Engineer: The target is a HicB-like antitoxin of toxin-antitoxin system domain-containing protein, from Oscillospiraceae.

Target sequence: MKLVYPVIFTEDPAGGYMAYVPDLEINTQGEDLAEAIAMARDAMGLVGIDMEDDGKPFPAPSQHVDCPTGGIVSLVDVDLVAYRSS

Starting minibinder: SIEASRKLPKLAPYYRRVIKAKDKATSENQILIFSFPLKLLKKASKLDLSEEEKEEVKEMIETVEELLKQQ

Modelled complex:
């Protein structure tokens, strides 16, 4: 099962980046953008396997997300089969 | 610690999130930054966990909750 969701990345005043996945209500962070992307993908994997194991439907990816000025929106994917094996 | 996560591999993603949040926590962000790791830890009881793994989850929850009291 492959999931894809938009993720909003914003600079954290304390340094690094915050990452928000509105469709899954994930808040995470990284020391830089690369780590924030990795942490978001990992969180999507954890939430995804929990929903899959509970037999819950995955929410549809948002077609439009509001991005704060200076923020970055990117689609992030996770393969749940690969995530379970990691 | 990283050593504990290697011993209990099912819990490594949960433990990593607690450590990363602790490294980034400030008085301004700690409620937000710990909210998701704590939510995941409380849901981890739904995993097929050994008694050792259950105790480790409990200890991680207690650690996060104690950190939040230090505001």

Analyst: Every structure and binding outcome here is a computational prediction, not an assay result.

Engineer: Is the interaction likely to be reinforced by alanine in place of Lys69, in the binder's third helix?

Analyst: The starting design has no reliable placement on the target, so Lys69 has no known partners. Binding is likely left as is, and the placement stays uncertain. The start remains the running best.

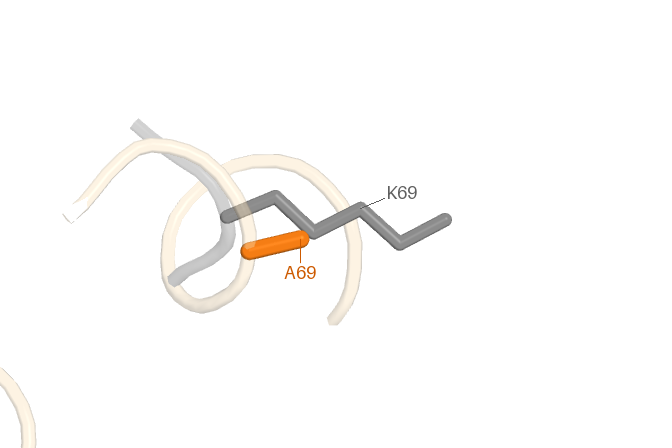
Alanine in place of Lys69, with the old binder overlaid on the new pose and no target residue close enough to draw; close-ups show old side chains gray, new ones orange and target residues blue. The close-ups each come from a single predicted structure, whose polar contacts are dashed; the discussion ignores those that don't recur across predictions.

Engineer: Does methionine in place of Lys39, in the second helix, sacrifice binding strength?

Analyst: Yes, predicted strength is sacrificed. The swap removes a positive charge, which may matter against an acidic target, but neither version docks reliably enough to tell.

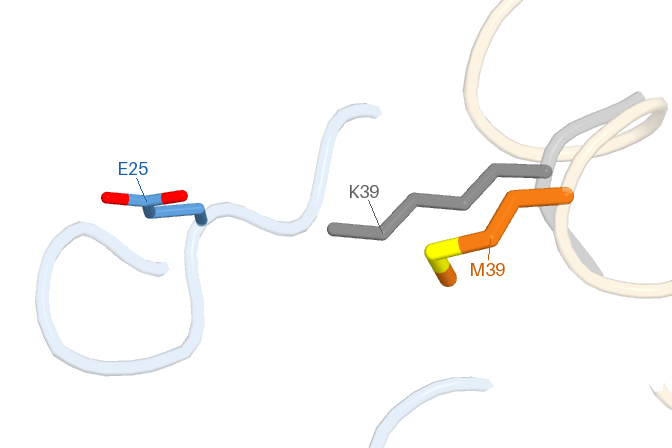
Methionine in place of Lys39, with target Glu25.

Engineer: Say we put serine in place of Leu32, in the same helix. Gain, loss, or no real change?

Analyst: A predicted loss. Serine offers less hydrophobic surface and favors a helix less than leucine does. Either could contribute, though there are no dependable contacts to check.

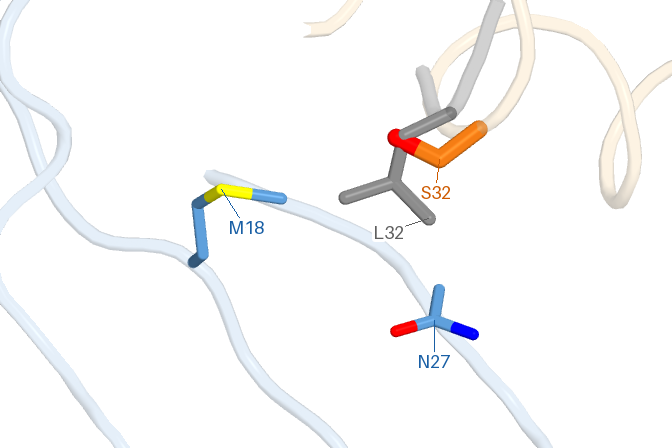
Serine in place of Leu32, with target Met18 and Asn27.

Engineer: Does tryptophan in place of Phe36, one turn along, improve binding, or is it a liability?

Analyst: It's a predicted liability. The larger ring may be hard to accommodate, but the binder's position is too uncertain to show that.

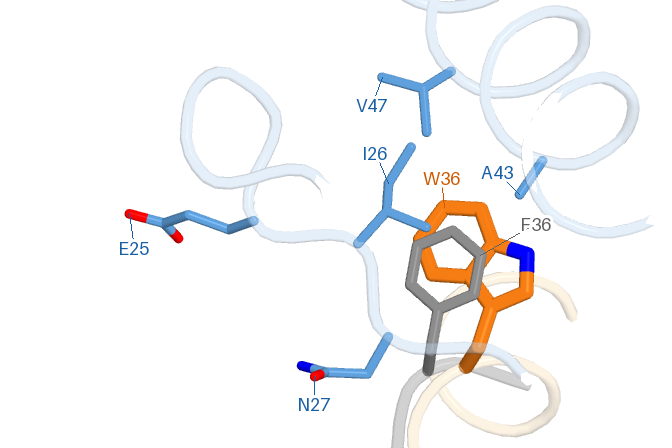
Tryptophan in place of Phe36, with target Glu25, Ile26, Asn27, Ala43 and Val47.

Engineer: Is the interaction likely to be reinforced by tyrosine in place of Lys20, in the first helix?

Analyst: No, likely undermined. A bulky aromatic replaces a flexible, charged side chain, and no clear binding arrangement emerges to explain the decline.

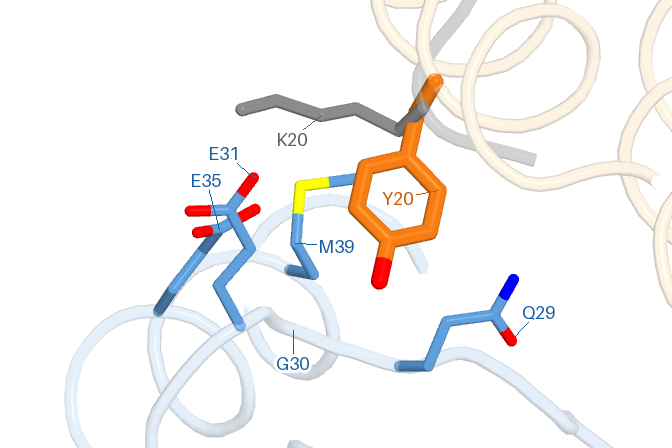
Tyrosine in place of Lys20, with target Gln29, Gly30, Glu31, Glu35 and Met39.

Engineer: Does tyrosine in place of Arg16, a turn earlier, sacrifice strength?

Analyst: Yes, the modelled strength falls. Another positive charge is gone, though with the docking unresolved I can't name a lost partner.

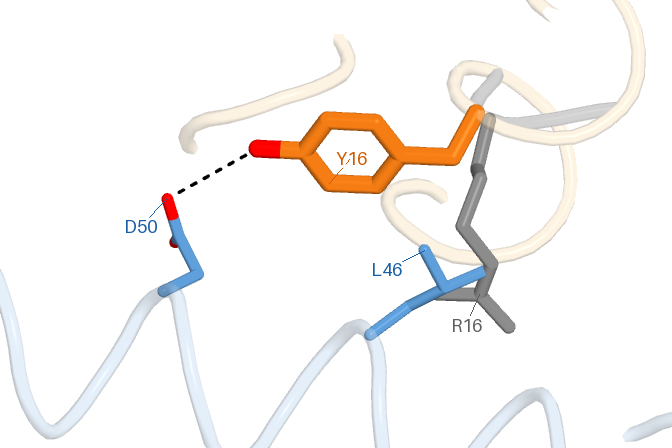
Tyrosine in place of Arg16, with the old binder overlaid on the new pose and target Leu46 and Asp50 drawn.

Engineer: Say we put glutamate in place of Lys20. Gain, loss, or no real change?

Analyst: A computed loss. The reversed charge could be unwelcome on an acidic target, but that wouldn't explain tyrosine's decline here, and the placement is still doubtful.

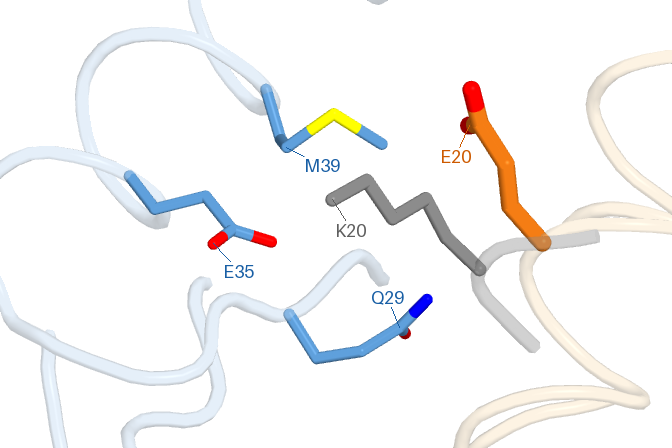
Glutamate in place of Lys20, with target Gln29, Glu35 and Met39.

Engineer: Does asparagine in place of Arg16 improve binding, or is it a liability?

Analyst: It's expected to be a liability, again without a settled pose. Both replacements here remove the charge, which suggests it is useful. The start is still the running best.

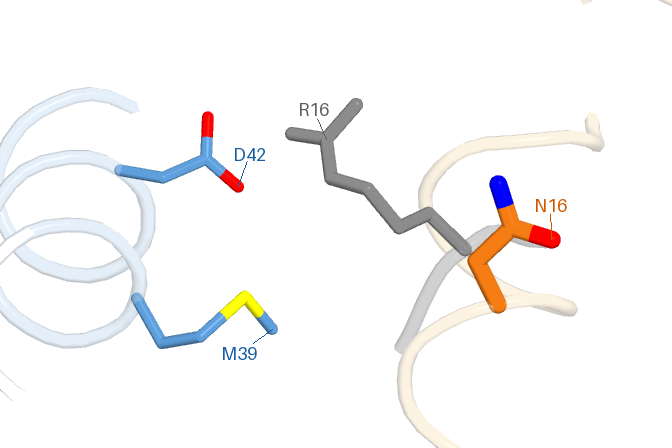
Asparagine in place of Arg16, with target Met39 and Asp42.

Engineer: Is the interaction likely to be reinforced by histidine in place of Lys20?

Analyst: Yes, likely reinforced, and there is now a credible pose. His20 hydrogen-bonds to the target's Gln29 and Glu35 and rests against both, as well as Met39. A compact polar ring may fit where tyrosine is too large and glutamate is repelled by Glu35. This becomes the running best.

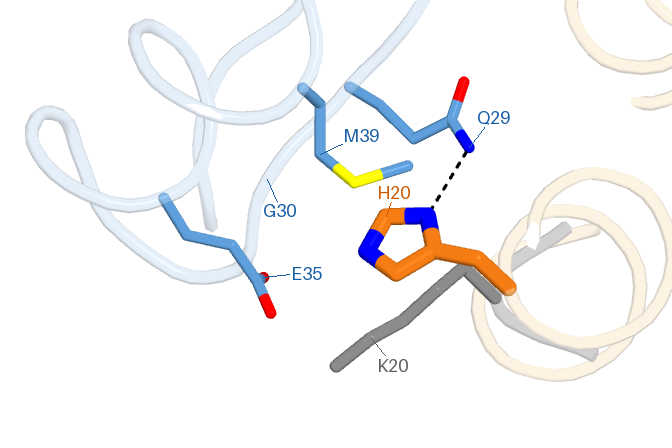
Histidine in place of Lys20, with target Gln29, Gly30, Glu35 and Met39.

Engineer: Tyr14, in the binder's first helix, has no consistent target contact. Does phenylalanine in its place sacrifice strength?

Analyst: Yes, predicted strength drops, and the pose becomes uncertain again. Only a hydroxyl is removed, so that group seems to matter, although the running best's contacts don't show why.

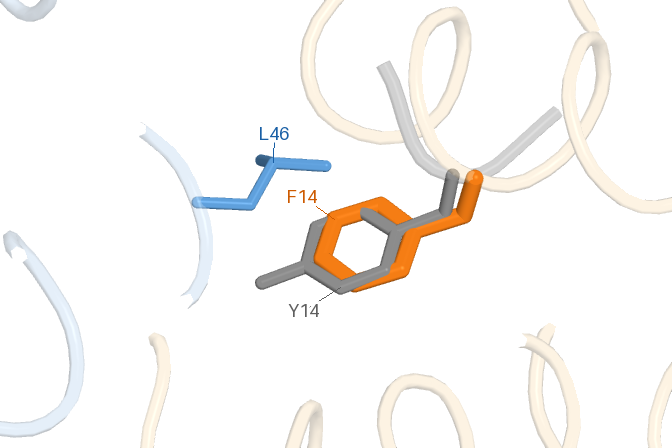
Phenylalanine in place of Tyr14, with target Leu46.

Engineer: Pro37, in the second helix, also lacks a consistent target contact. Say we put leucine in its place. Gain, loss, or no real change?

Analyst: A large predicted gain. Leu37 makes no lasting contact either, but the binder's Phe36 now meets target Asn27 and its Thr26 meets target Ala14, while His20 loses its hydrogen bond to Gln29. Proline interrupts helical hydrogen bonding, so leucine probably steadies the helix that presents Phe36. The running best now carries His20 and Leu37.

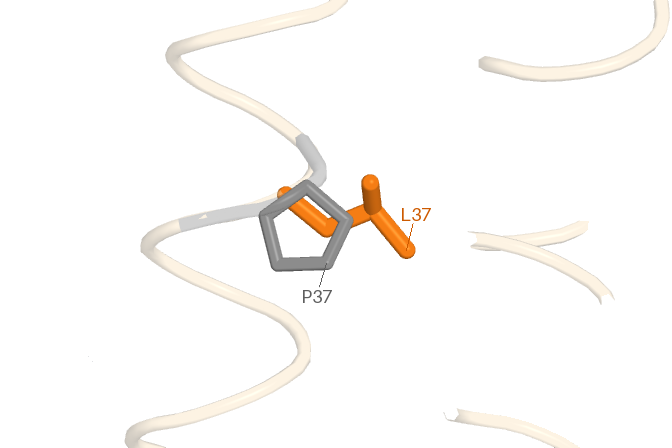
Leucine in place of Pro37, with no target residue close enough to draw.

Engineer: The binder's loop residue Thr26 hydrogen-bonds to target Asp12 and lies against it and Ala14. Does arginine in its place improve binding, or is it a liability?

Analyst: It's a modelled liability. Arg26 still touches both and reaches target Gly15, bonding to its backbone, but the hydrogen bond to Asp12 goes. A short hydroxyl side chain may anchor this loop better than a long, mobile one.

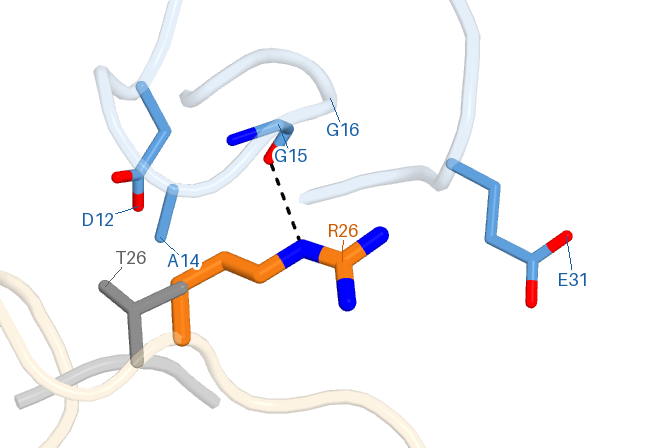
Arginine in place of Thr26, with target Asp12, Ala14, Gly15, Gly16 and Glu31.

Engineer: Next door, Ala25 only grazes target Gln29. Is the interaction likely to be reinforced by tyrosine in its place?

Analyst: No, likely undermined, and badly. The binder adopts a different pose, with Tyr25 against target Met39 and hydrogen-bonded to Asp42. The original arrangement probably has no room for the ring, and the new contacts don't compensate.

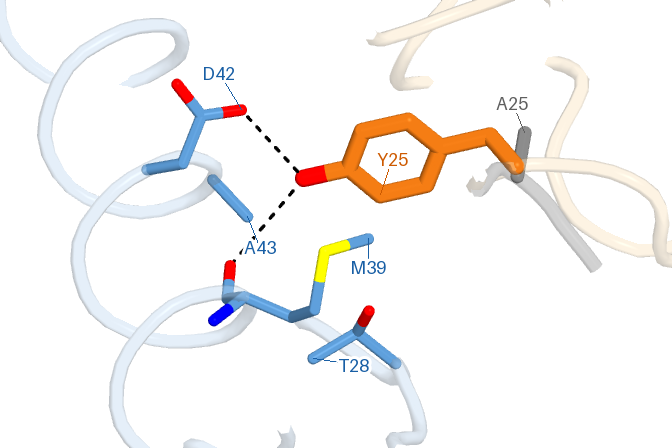
Tyrosine in place of Ala25, with the old binder overlaid on the new pose and target Thr28, Met39, Asp42 and Ala43 drawn.

Engineer: Lys24, in that loop, forms a salt bridge with target Glu31 and a hydrogen bond from its backbone to Gln29. Does asparagine in its place sacrifice strength?

Analyst: No, predicted strength is preserved. Asn24 simply leans on Gln29, so the lost bonds seem to contribute little, as is common for exposed salt bridges. The running best keeps lysine.

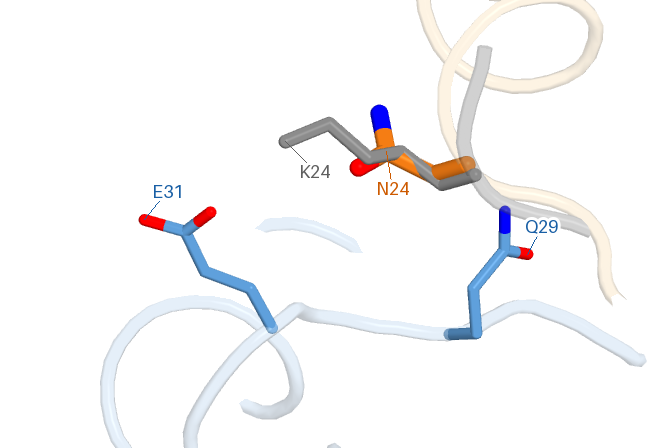
Asparagine in place of Lys24, with target Gln29 and Glu31.

Engineer: Ile33, in the second helix, covers the target's strand residues Met18, Asn27, Thr28 and Gln29. Say we put glutamate in its place. Gain, loss, or no real change?

Analyst: No real change is predicted. Glu33 gives up Met18 but keeps the others and hydrogen-bonds to Thr28 and Gln29. The binder's His20 regains its bond to Gln29 and nestles against Glu35, while Thr26 leaves Ala14. Polar contacts apparently offset the lost hydrophobic ones. Isoleucine stays.

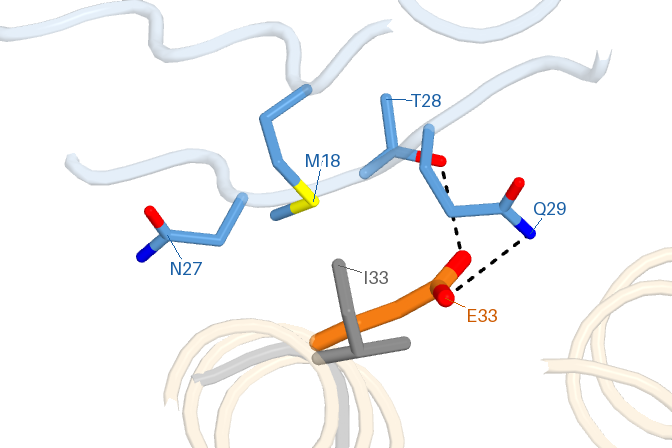
Glutamate in place of Ile33, with target Met18, Asn27, Thr28 and Gln29.

Engineer: The binder's Phe36 sits against target Ile26, Asn27, Ala43 and Val47. Does tyrosine in its place improve binding, or is it a liability?

Analyst: It's a severe predicted liability. Tyr36 keeps Ile26 and Asn27 but loses Ala43 and Val47, and a new salt bridge from binder Arg16 to target Asp42 doesn't rescue it. This mostly nonpolar site between strand and helix may resist a hydroxyl or extra bulk, which would also fit tryptophan's result.

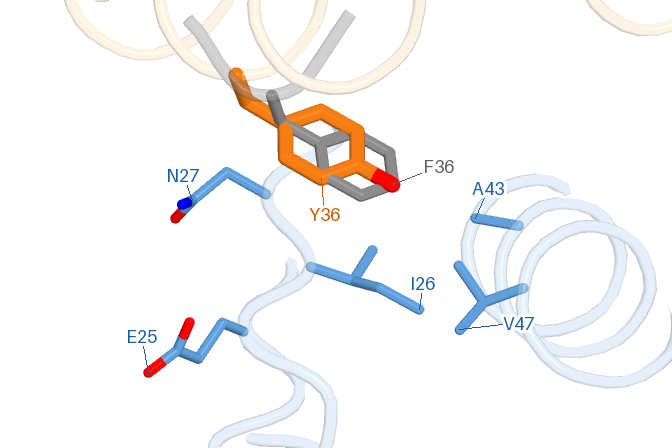
Tyrosine in place of Phe36, with target Glu25, Ile26, Asn27, Ala43 and Val47.

Engineer: Arg17, in the first helix, forms a salt bridge with target Asp42, hydrogen-bonds to Thr28 and the Met39 backbone, and touches Ala43. Is the interaction likely to be reinforced by valine in its place?

Analyst: No, likely undermined by a wide margin. Val17 touches only target Leu46, although binder Arg16 takes up a salt bridge with Asp42. Valine has neither the reach nor the charge for that polar network, which probably explains the drop.

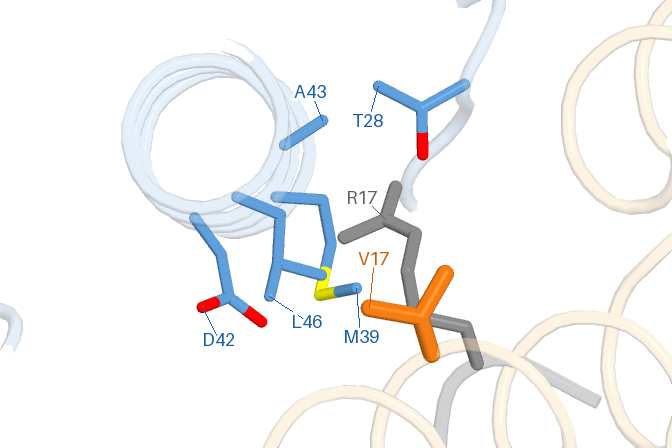
Valine in place of Arg17, with target Thr28, Met39, Asp42, Ala43 and Leu46.

Engineer: Pro13, in the same helix, rests on target Leu46. Does arginine in its place sacrifice strength?

Analyst: No, predicted strength improves greatly. Arg13 merely brushes target Ser86, but the pose shifts. Binder Lys7 now lies against target Ile49 and forms a salt bridge with Asp50, while binder Glu3 comes near the like-charged Asp53. Arg17 loses its links to Thr28, Ala43 and the Met39 backbone. Removing proline plausibly lets the helix reseat along the target. Arg13 joins His20 and Leu37 in the running best.

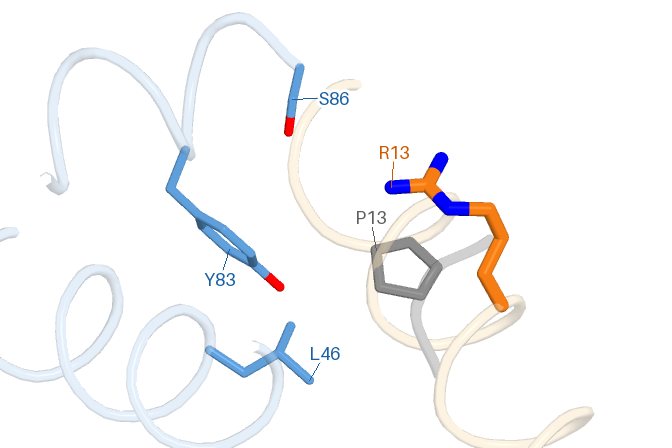
Arginine in place of Pro13, with target Leu46, Tyr83 and Ser86.

Engineer: Phe36 still contacts target Ile26, Asn27, Ala43 and Val47. Say we put alanine in its place. Gain, loss, or no real change?

Analyst: No real change in predicted binding. Ala36 retains only Asn27. Binder Leu40 gains contact with target Leu46, perhaps compensating, while binder Lys39 loses its salt bridge to target Glu25. The site seems to tolerate a smaller side chain better than a larger one, though the larger ones were tried in earlier backgrounds. Phenylalanine stays.

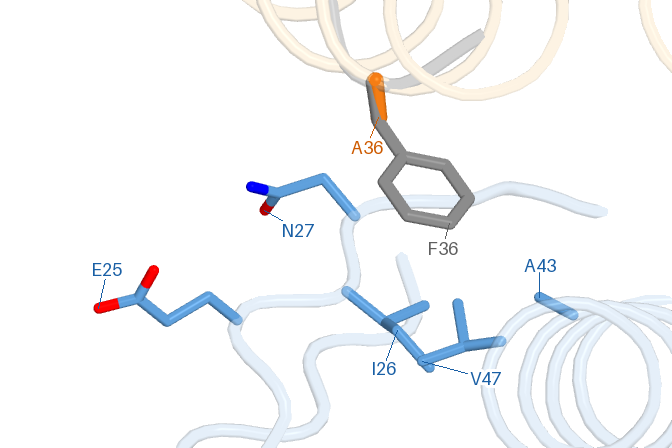
Alanine in place of Phe36, with target Glu25, Ile26, Asn27, Ala43 and Val47.

Engineer: Which design is best overall?

Analyst: The one with Arg13, His20 and Leu37. It is predicted to bind far better than the start, with a well-defined interface.

Final sequence: SIEASRKLPKLARYYRRVIHAKDKATSENQILIFSFLLKLLKKASKLDLSEEEKEEVKEMIETVEELLKQQ

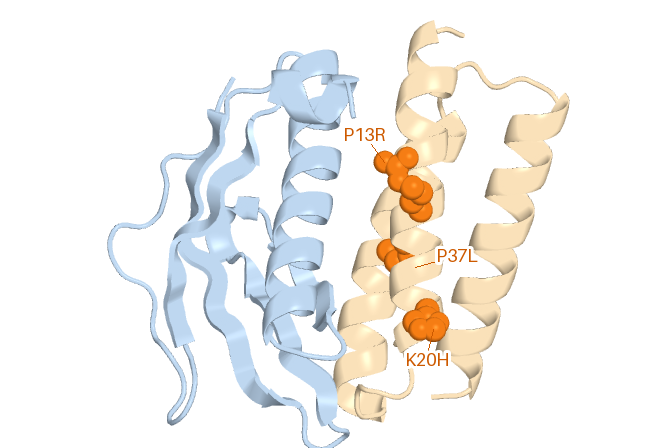
The final complex, with the target pale blue, the binder pale orange and side chains that differ from the start as orange spheres.

Engineer: What does this target want from a binder?

Analyst: The predictions favor helices free of proline at binder positions 13 and 37, where the largest gains came with little direct contact. They also favor positive side chains facing the target's acids: in the final model, Arg17 pairs with Glu35 and Asp42, Lys7 with Asp50 and Asp53, Lys39 with Glu25, and Lys43 with Asp54.

Binder Tyr14 ends up against target Met39, Asp42, Ala43 and Leu46 and hydrogen-bonds to Thr28, so an aromatic with a hydroxyl suits it. Leu11 adds nonpolar contact with Leu46, while Leu32, Ile33 and Phe36 cover the target's strands. Histidine is favored at binder position 20, though it has no steady contact in the final pose, and the loop prefers small residues at 25 and 26.

The swaps to avoid, by these predictions, enlarge positions 25, 26 or 36, strip the hydroxyl from 14, or remove the charge at 16, 17 or 39. Positions 24 and 33 appear more forgiving.